# Fitting a nanobody to an antitoxin's helical face

A binder at this site must cover greasy methionine and leucine side chains that sit among lysine and acidic groups, which are costly to strip of water. The target is a ribbon-helix-helix domain antitoxin from Eubacteriales.

Target sequence: MVKDAYDMFFKNISMQFHDDSLVNALVEDAEELAKYGEKRVALENFLENVLANEVTISKEAVTLAEKAFSDAPNDYDIEIINELKKTDVT

Starting nanobody: QVQLQESGGGLVQPGGSLRLSCIASGRNLDDYDMGWFRQVPGKERTFVSGISDDGDFTYYVNSVKGRFTISRDRAKNTVYLQMNSLKPEDTAVYYCAAVGDDLLKMYWGQGTQVTVSS

Predicted complex (target, then binder):
Amino acid sequence: MVKDAYDMFFKNISMQFHDDSLVNALVEDAEELAKYGEKRVALENFLENVLANEVTISKEAVTLAEKAFSDAPNDYDIEIINELKKTDVT
Amino acid sequence: QVQLQESGGGLVQPGGSLRLSCIASGRNLDDYDMGWFRQVPGKERTFVSGISDDGDFTYYVNSVKGRFTISRDRAKNTVYLQMNSLKPEDTAVYYCAAVGDDLLKMYWGQGTQVTVSS
Repeated sequence: MVKDAYDMFFKNISMQFHDDSLVNALVEDAEELAKYGEKRVALENFLENVLANEVTISKEAVTLAEKAFSDAPNDYDIEIINELKKTDVT
Repeated sequence: QVQLQESGGGLVQPGGSLRLSCIASGRNLDDYDMGWFRQVPGKERTFVSGISDDGDFTYYVNSVKGRFTISRDRAKNTVYLQMNSLKPEDTAVYYCAAVGDDLLKMYWGQGTQVTVSS
């Protein structure tokens, strides 16, 4: 996984959702997984919960997530990205 | 300790321009994303624009895209917001913000008033 893009993604999320208690809880969960070297799982879980809770993240954030997966793409992560692209076309 | 200080606010007519600056002190912020928020009295502070730690990735709330430009000078530990085509609805106190590796901790400046009025 592209580590610079991962870090940029979560800083983008933290910046934009600073006071959002649901998103902050999801960020905290991602930090815990990343602490034990599970950054790909952390990003996957975060994005799954974004979709499940109908949180709208920016096109810029989706681009960073896509870049983070780009060194080892798989069908699961591609489908998550495709679903995110449907939810915010603005 | 990180301390952020905004400047460059003021009174401007609709269609005018302002350039905001935010100088950071107490720590080098090379590994921090920087951003701007704004707050209208009686409402919550809302996101305006952000810039990645290396300066290569910028992002904006839709209402300011094409009018505002964020940039940074990492050597001066400073972030800028160039505001063009200003509208009365841009009137607010503008705050500089920073986030580093501790994703749940943001640092804030004191704010600078921007007033767009004819």

Structures and outcomes here are computed by comparing predicted interfaces, and none is measured. Numbering runs sequentially along each chain, not by an antibody scheme. Each trial mutates the parent sequence, the nanobody that ranks best at that point.

## Asp33Asn/Tyr59Arg

How does this pair change predicted binding? It erodes it severely, leaving no reliable model of the complex. In the parent, Asp33 of CDR1 lies against target Lys11, and Tyr59 of CDR2 covers target Asn12, Gln16 and Glu60. Losing either the acid or the ring could matter.

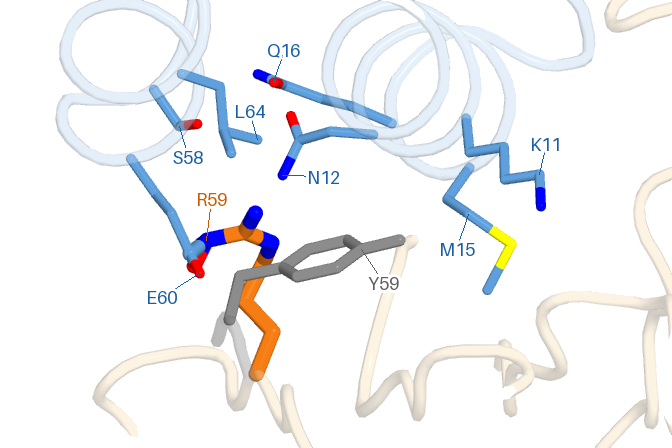
Tyr59Arg near target Asn12, Gln16 and Glu60, with the old side chain gray, the new one orange and target residues blue. Each close-up shows one of several predicted models, with close polar atoms joined by dashes; a bond that most other predictions lack is treated as absent in the text.

## Gly100Asp/Asp102Ser

How does this CDR3 variant stack up against the parent sequence? Far behind in predicted binding, with its placement uncertain. Serine removes an acid near target Glu31, which ought to ease repulsion. Gly100 only grazes target Lys11, but the loop may need its smallness or flexibility.

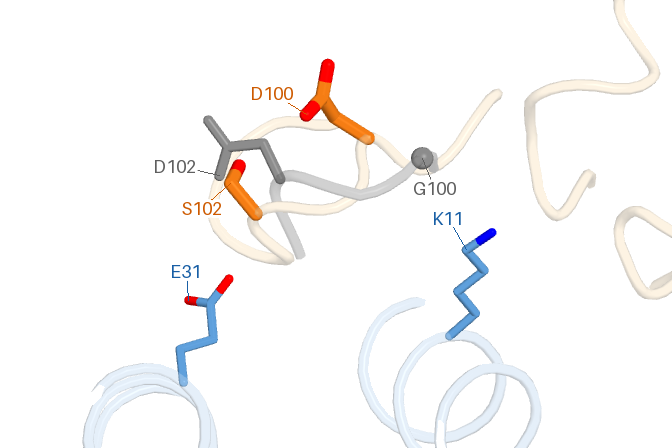
Gly100Asp/Asp102Ser laid onto the parent's pose, with target Lys11 and Glu31.

## Phe57Tyr/Thr58Leu

Do these CDR2 mutations weaken predicted binding? Yes, they do. Tyrosine keeps phenylalanine's contacts with target Met8 and Leu64 but loses Glu60, which position 58 skims before and after. Binder Val99 gains target Met15, while binder Tyr59 loses Gln16. The added hydroxyl may fit poorly here.

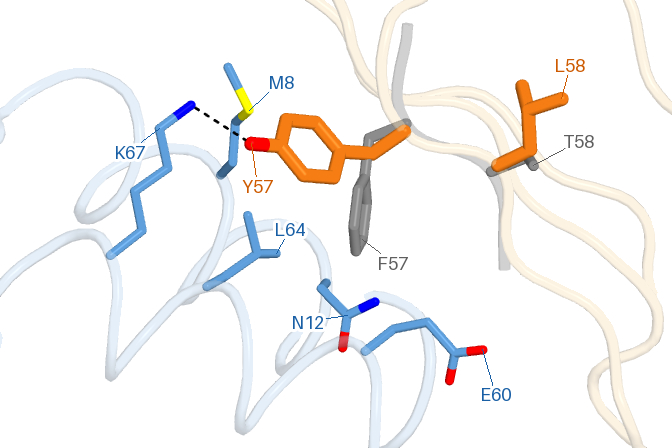
Phe57Tyr/Thr58Leu beside target Met8, Glu60 and Leu64.

## Leu104Ile/Met106Phe

Is this CDR3 pair positive, negative or null for predicted affinity? Strongly negative, most likely. Isoleucine retains target Asn24 and Val27 but loses Glu28, while phenylalanine keeps Met15 and His18. Contacts in the other loops also shift, suggesting that these stiffer shapes unsettle the fit.

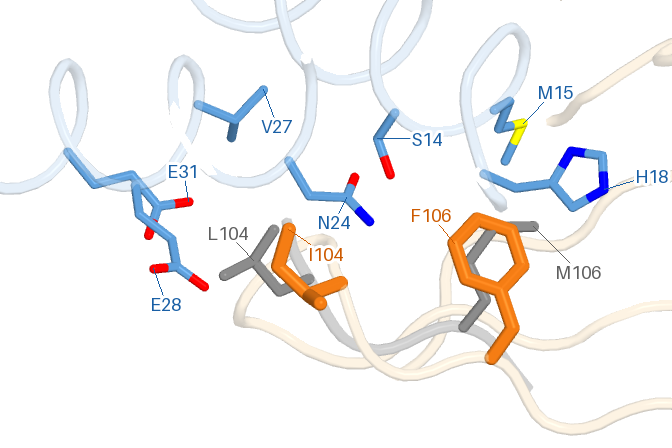
Leu104Ile/Met106Phe among target Met15, His18, Asn24, Val27 and Glu28.

## Asp31Met/Gly100Asp

What do these mutations do to modelled binding? They erode it sharply, and no dependable pose emerges. The parent's Asp31 hydrogen-bonds to target Lys11 through its backbone, which methionine could also do. Suspicion falls on the recurring Gly100Asp.

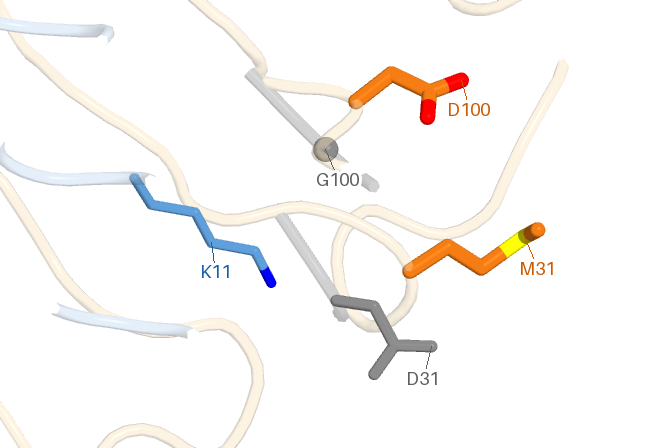
Asp31Met/Gly100Asp with target Lys11.

## Gly100Asn/Leu103Val

Where does this variant stand against the parent? Far behind in predicted binding, without a trustworthy pose. The parent's Leu103 nestles among target Phe10, Lys11, Val27 and Glu31, with a backbone hydrogen bond to Ser14. Valine may be too short, and asparagine may crowd the loop.

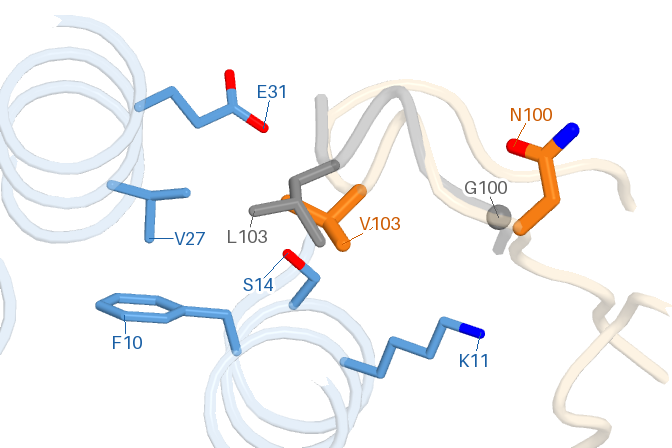
Gly100Asn/Leu103Val near target Phe10, Lys11, Ser14, Val27 and Glu31.

## Phe57Leu/Tyr59Arg

Is this pair expected to weaken binding? Yes. Leucine keeps target Glu60 and Leu64 but loses Met8. Arginine leaves target Asn12 and Gln16, touches Ser58 and forms a salt bridge with Glu60, while binder Lys65 loses its own bridge there. The new charge appears merely to replace an existing one.

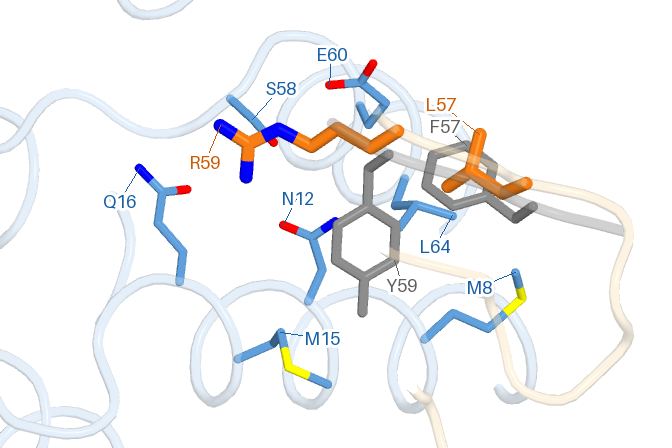
Phe57Leu/Tyr59Arg beside target Met8, Asn12, Gln16, Ser58 and Glu60.

## Asp53Tyr/Thr58Gln

How does this CDR2 pair rate for predicted affinity? Positive, most likely, and it joins the parent sequence. Position 53 trades a salt bridge with target Lys11 for ring contacts with Met8 and Lys11 and hydrogen bonding to Asp4, including its backbone. Position 58 still only brushes target Glu60, so tyrosine is the likelier contributor.

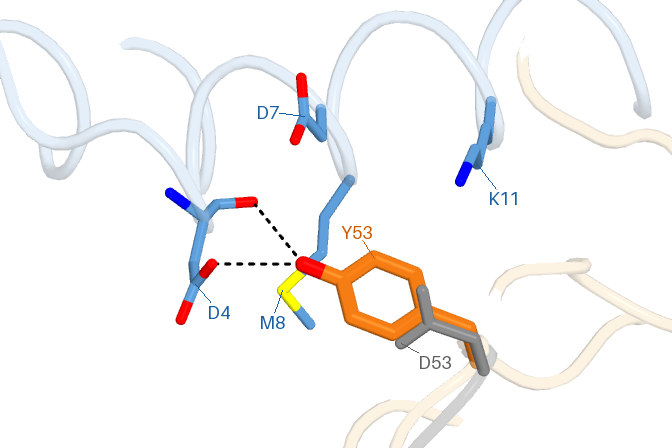
Asp53Tyr with target Asp4, Asp7, Met8 and Lys11.

## Asp33Asn/Gly100Ala

How do these mutations alter predicted binding? They erode it badly, and the complex cannot be placed reliably. Both positions border target Lys11. Asparagine removes a complementary charge, and alanine restricts the CDR3 backbone, so either could be responsible.

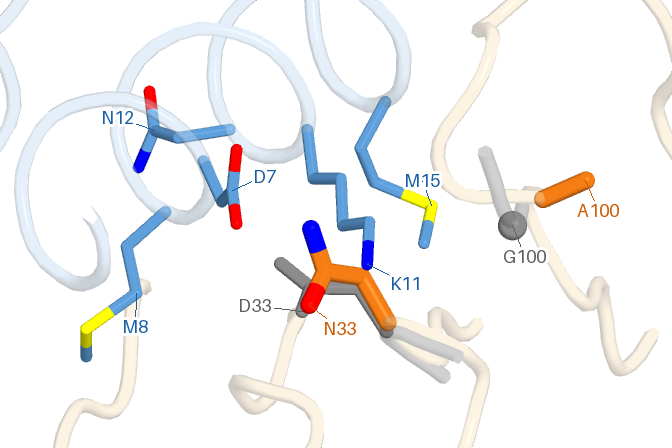
Asp33Asn/Gly100Ala laid onto the parent's pose, with target Met8, Lys11 and Asn12.

## Gly100Ala/Leu103Arg

How does this variant compare with the parent? Far behind in predicted binding, with no settled pose. Arginine might pair with target Glu31, but it brings charge to leucine's greasy seat by Phe10 and Val27. The glycine replacement confounds that explanation.

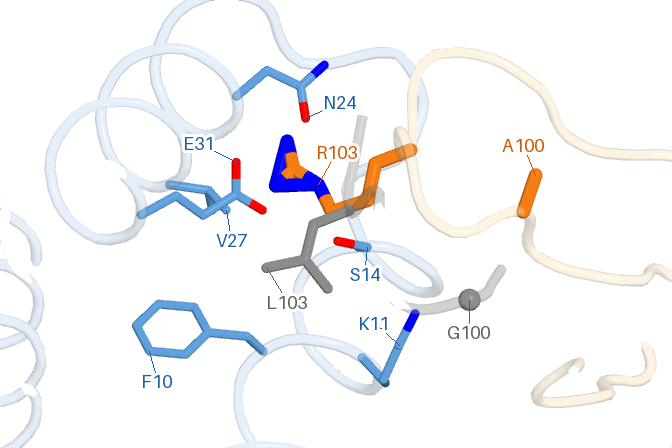
Gly100Ala/Leu103Arg near target Phe10, Val27 and Glu31.

## Tyr53Lys/Phe57Met

Does this pair weaken modelled binding? Yes, greatly, and the pose becomes uncertain. Both parent rings contact target Met8, and removing them together may leave it poorly covered. Lysine also puts a positive charge near target Lys11.

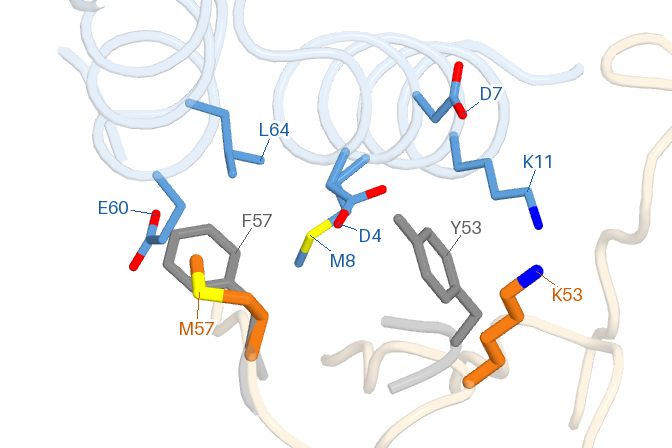
Tyr53Lys/Phe57Met around target Asp4, Met8, Lys11 and Leu64.

## Tyr53Asp/Gly100Glu

Would these mutations count as positive, negative or null for predicted affinity? Heavily negative, most likely, with no credible pose. Aspartate gives up the ring against target Met8 and Lys11. The starting design docks with Asp53, however, which points toward glutamate at 100.

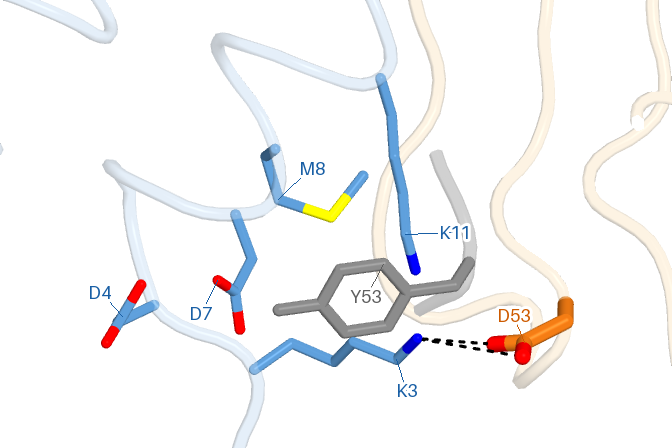
Tyr53Asp with target Asp4, Met8 and Lys11.

## Tyr59Asn/Leu104Arg

What happens to predicted binding with this pair? It erodes. Asparagine keeps target Glu60 but loses Asn12, Met15 and Gln16. Arginine leaves target Asn24 and Val27 and forms a salt bridge with Glu31, and binder Tyr53 loses hydrogen bonding to Asp4. The bridge apparently cannot repay these losses.

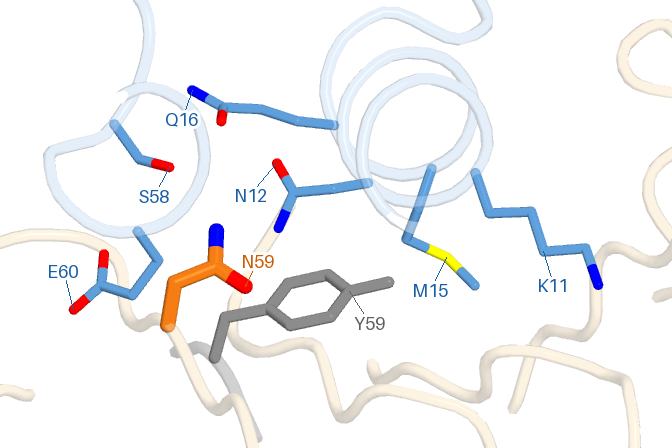
Tyr59Asn near target Asn12, Met15, Gln16 and Glu60.

## Asp54Asn/Leu103Thr

How does this variant fare against the parent? Far behind in predicted binding. Position 54 in CDR2 skims target Met8 either way, but threonine loses leucine's seat and only grazes target Glu31. Binder Leu104 shifts from target Asn24 and Val27 toward Phe10 and Glu31, as though filling the vacancy.

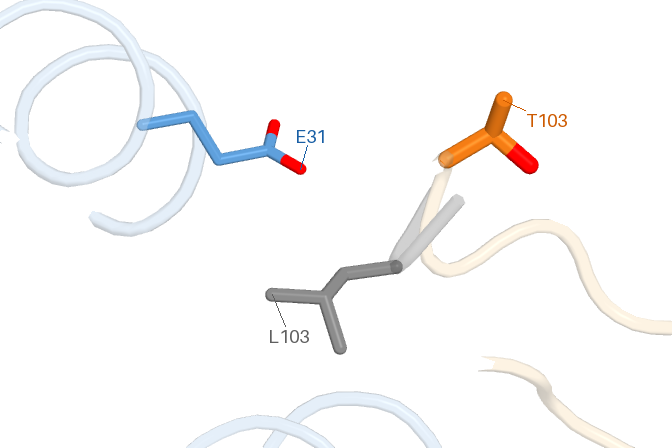
Leu103Thr with target Glu31, the old binder laid onto the new pose.

## Leu29Ser/Leu104Asn

Do these mutations weaken predicted binding? Yes, they do. Asparagine keeps target Glu28 and hydrogen-bonds to Glu31 but abandons Asn24 and Val27, suggesting that nonpolar contact is worth more here. Position 29 makes no lasting target contact, though serine could affect CDR1's shape.

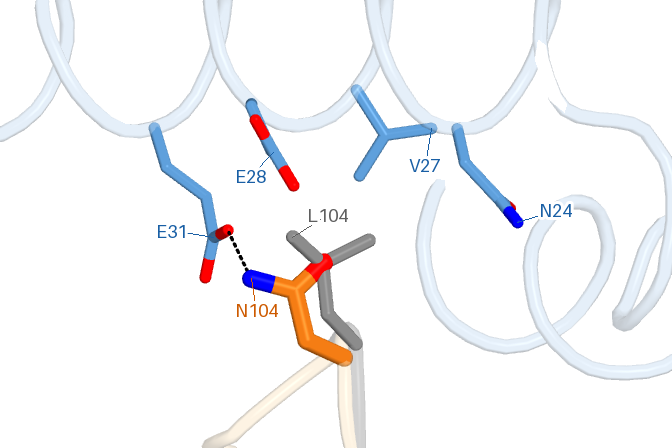
Leu104Asn beside target Asn24, Val27, Glu28 and Glu31.

## Asp31Tyr/Phe57Met

How should this pair be rated for predicted affinity? Positive, most likely, and both mutations enter the parent sequence. Tyr31 keeps the backbone hydrogen bond to target Lys11, while Met57 retains target Glu60 and Leu64 but loses Met8. These contacts do not explain the gain, and neither mutation is tested alone.

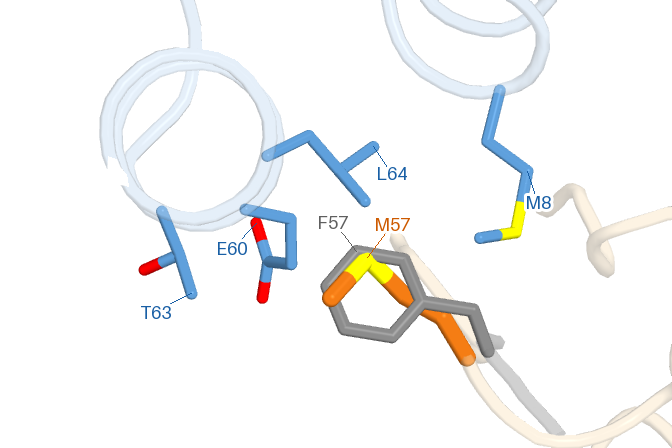
Phe57Met with target Met8, Glu60, Thr63 and Leu64.

## Val99Gln/Met106Trp

How does this CDR3 pair affect expected binding? It erodes it drastically, leaving the docking unresolved. In the parent, Val99 rests against target Lys11, and Met106 against Met15 and His18. Both replacements are larger and may not fit.

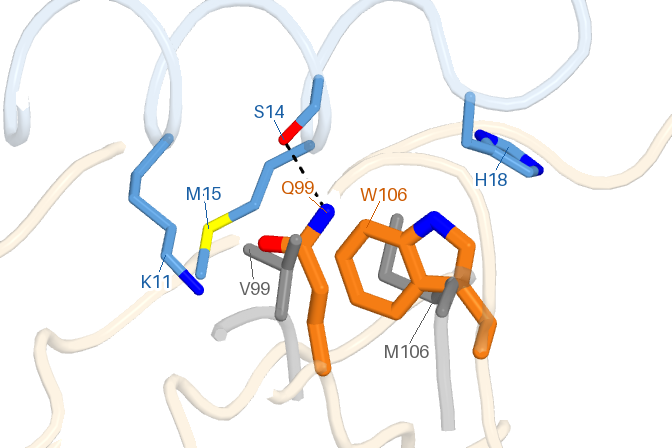
Val99Gln/Met106Trp near target Lys11, Ser14, Met15 and His18.

## Tyr59Ile/Met106Leu

How does this variant stack up against the parent? Far behind in predicted binding. Isoleucine trades target Asn12, Met15 and Gln16 for Met8 and Leu64, and leucine adds target Ser14 to methionine's contacts. Binder framework residues Phe37 and Phe47 lose target His18 and Met15 respectively, suggesting that the nanobody sits differently.

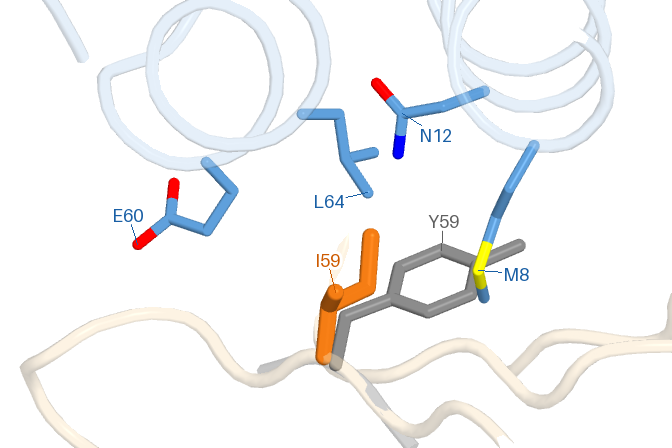
Tyr59Ile with target Met8, Asn12, Glu60 and Leu64, the old binder laid onto the new pose.

## What the target asks of a binder

The best design carries Asp31Tyr/Asp53Tyr/Phe57Met/Thr58Gln. Its predicted binding is far better than the start's, and its interface is modelled with confidence.

Final nanobody: QVQLQESGGGLVQPGGSLRLSCIASGRNLDYYDMGWFRQVPGKERTFVSGISYDGDMQYYVNSVKGRFTISRDRAKNTVYLQMNSLKPEDTAVYYCAAVGDDLLKMYWGQGTQVTVSS

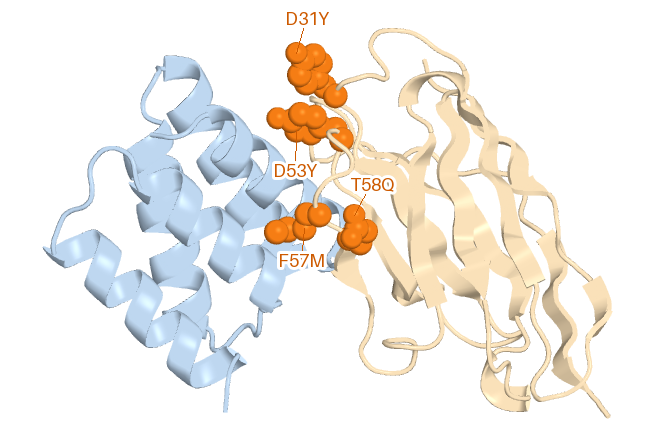
The final complex, with the target pale blue, the binder pale orange and side chains that differ from the start as orange spheres.

Because mutations come in pairs, single-position preferences are inferences. The predictions favor surrounding target Lys11 with the binder's Asp101 salt bridge, position 31 backbone, Asp33 and Val99. They favor tyrosine at 53, which combines nonpolar contact with hydrogen bonding to target Asp4, and at 59, which spans target Asn12, Met15, Gln16 and Glu60. Methionine at 57, alongside Tyr31, suits the patch by target Leu64.

In CDR3, the predictions favor leucines at 103 and 104 around target Val27 and a flexible Met106, which covers target Met15 and His18 together with framework Phe37, Phe47 and Trp108. They disfavor replacing Gly100, despite its slight contact, as well as neutralizing Asp33, putting rings at 106 or giving up broad packing for a lone salt bridge or hydrogen bond.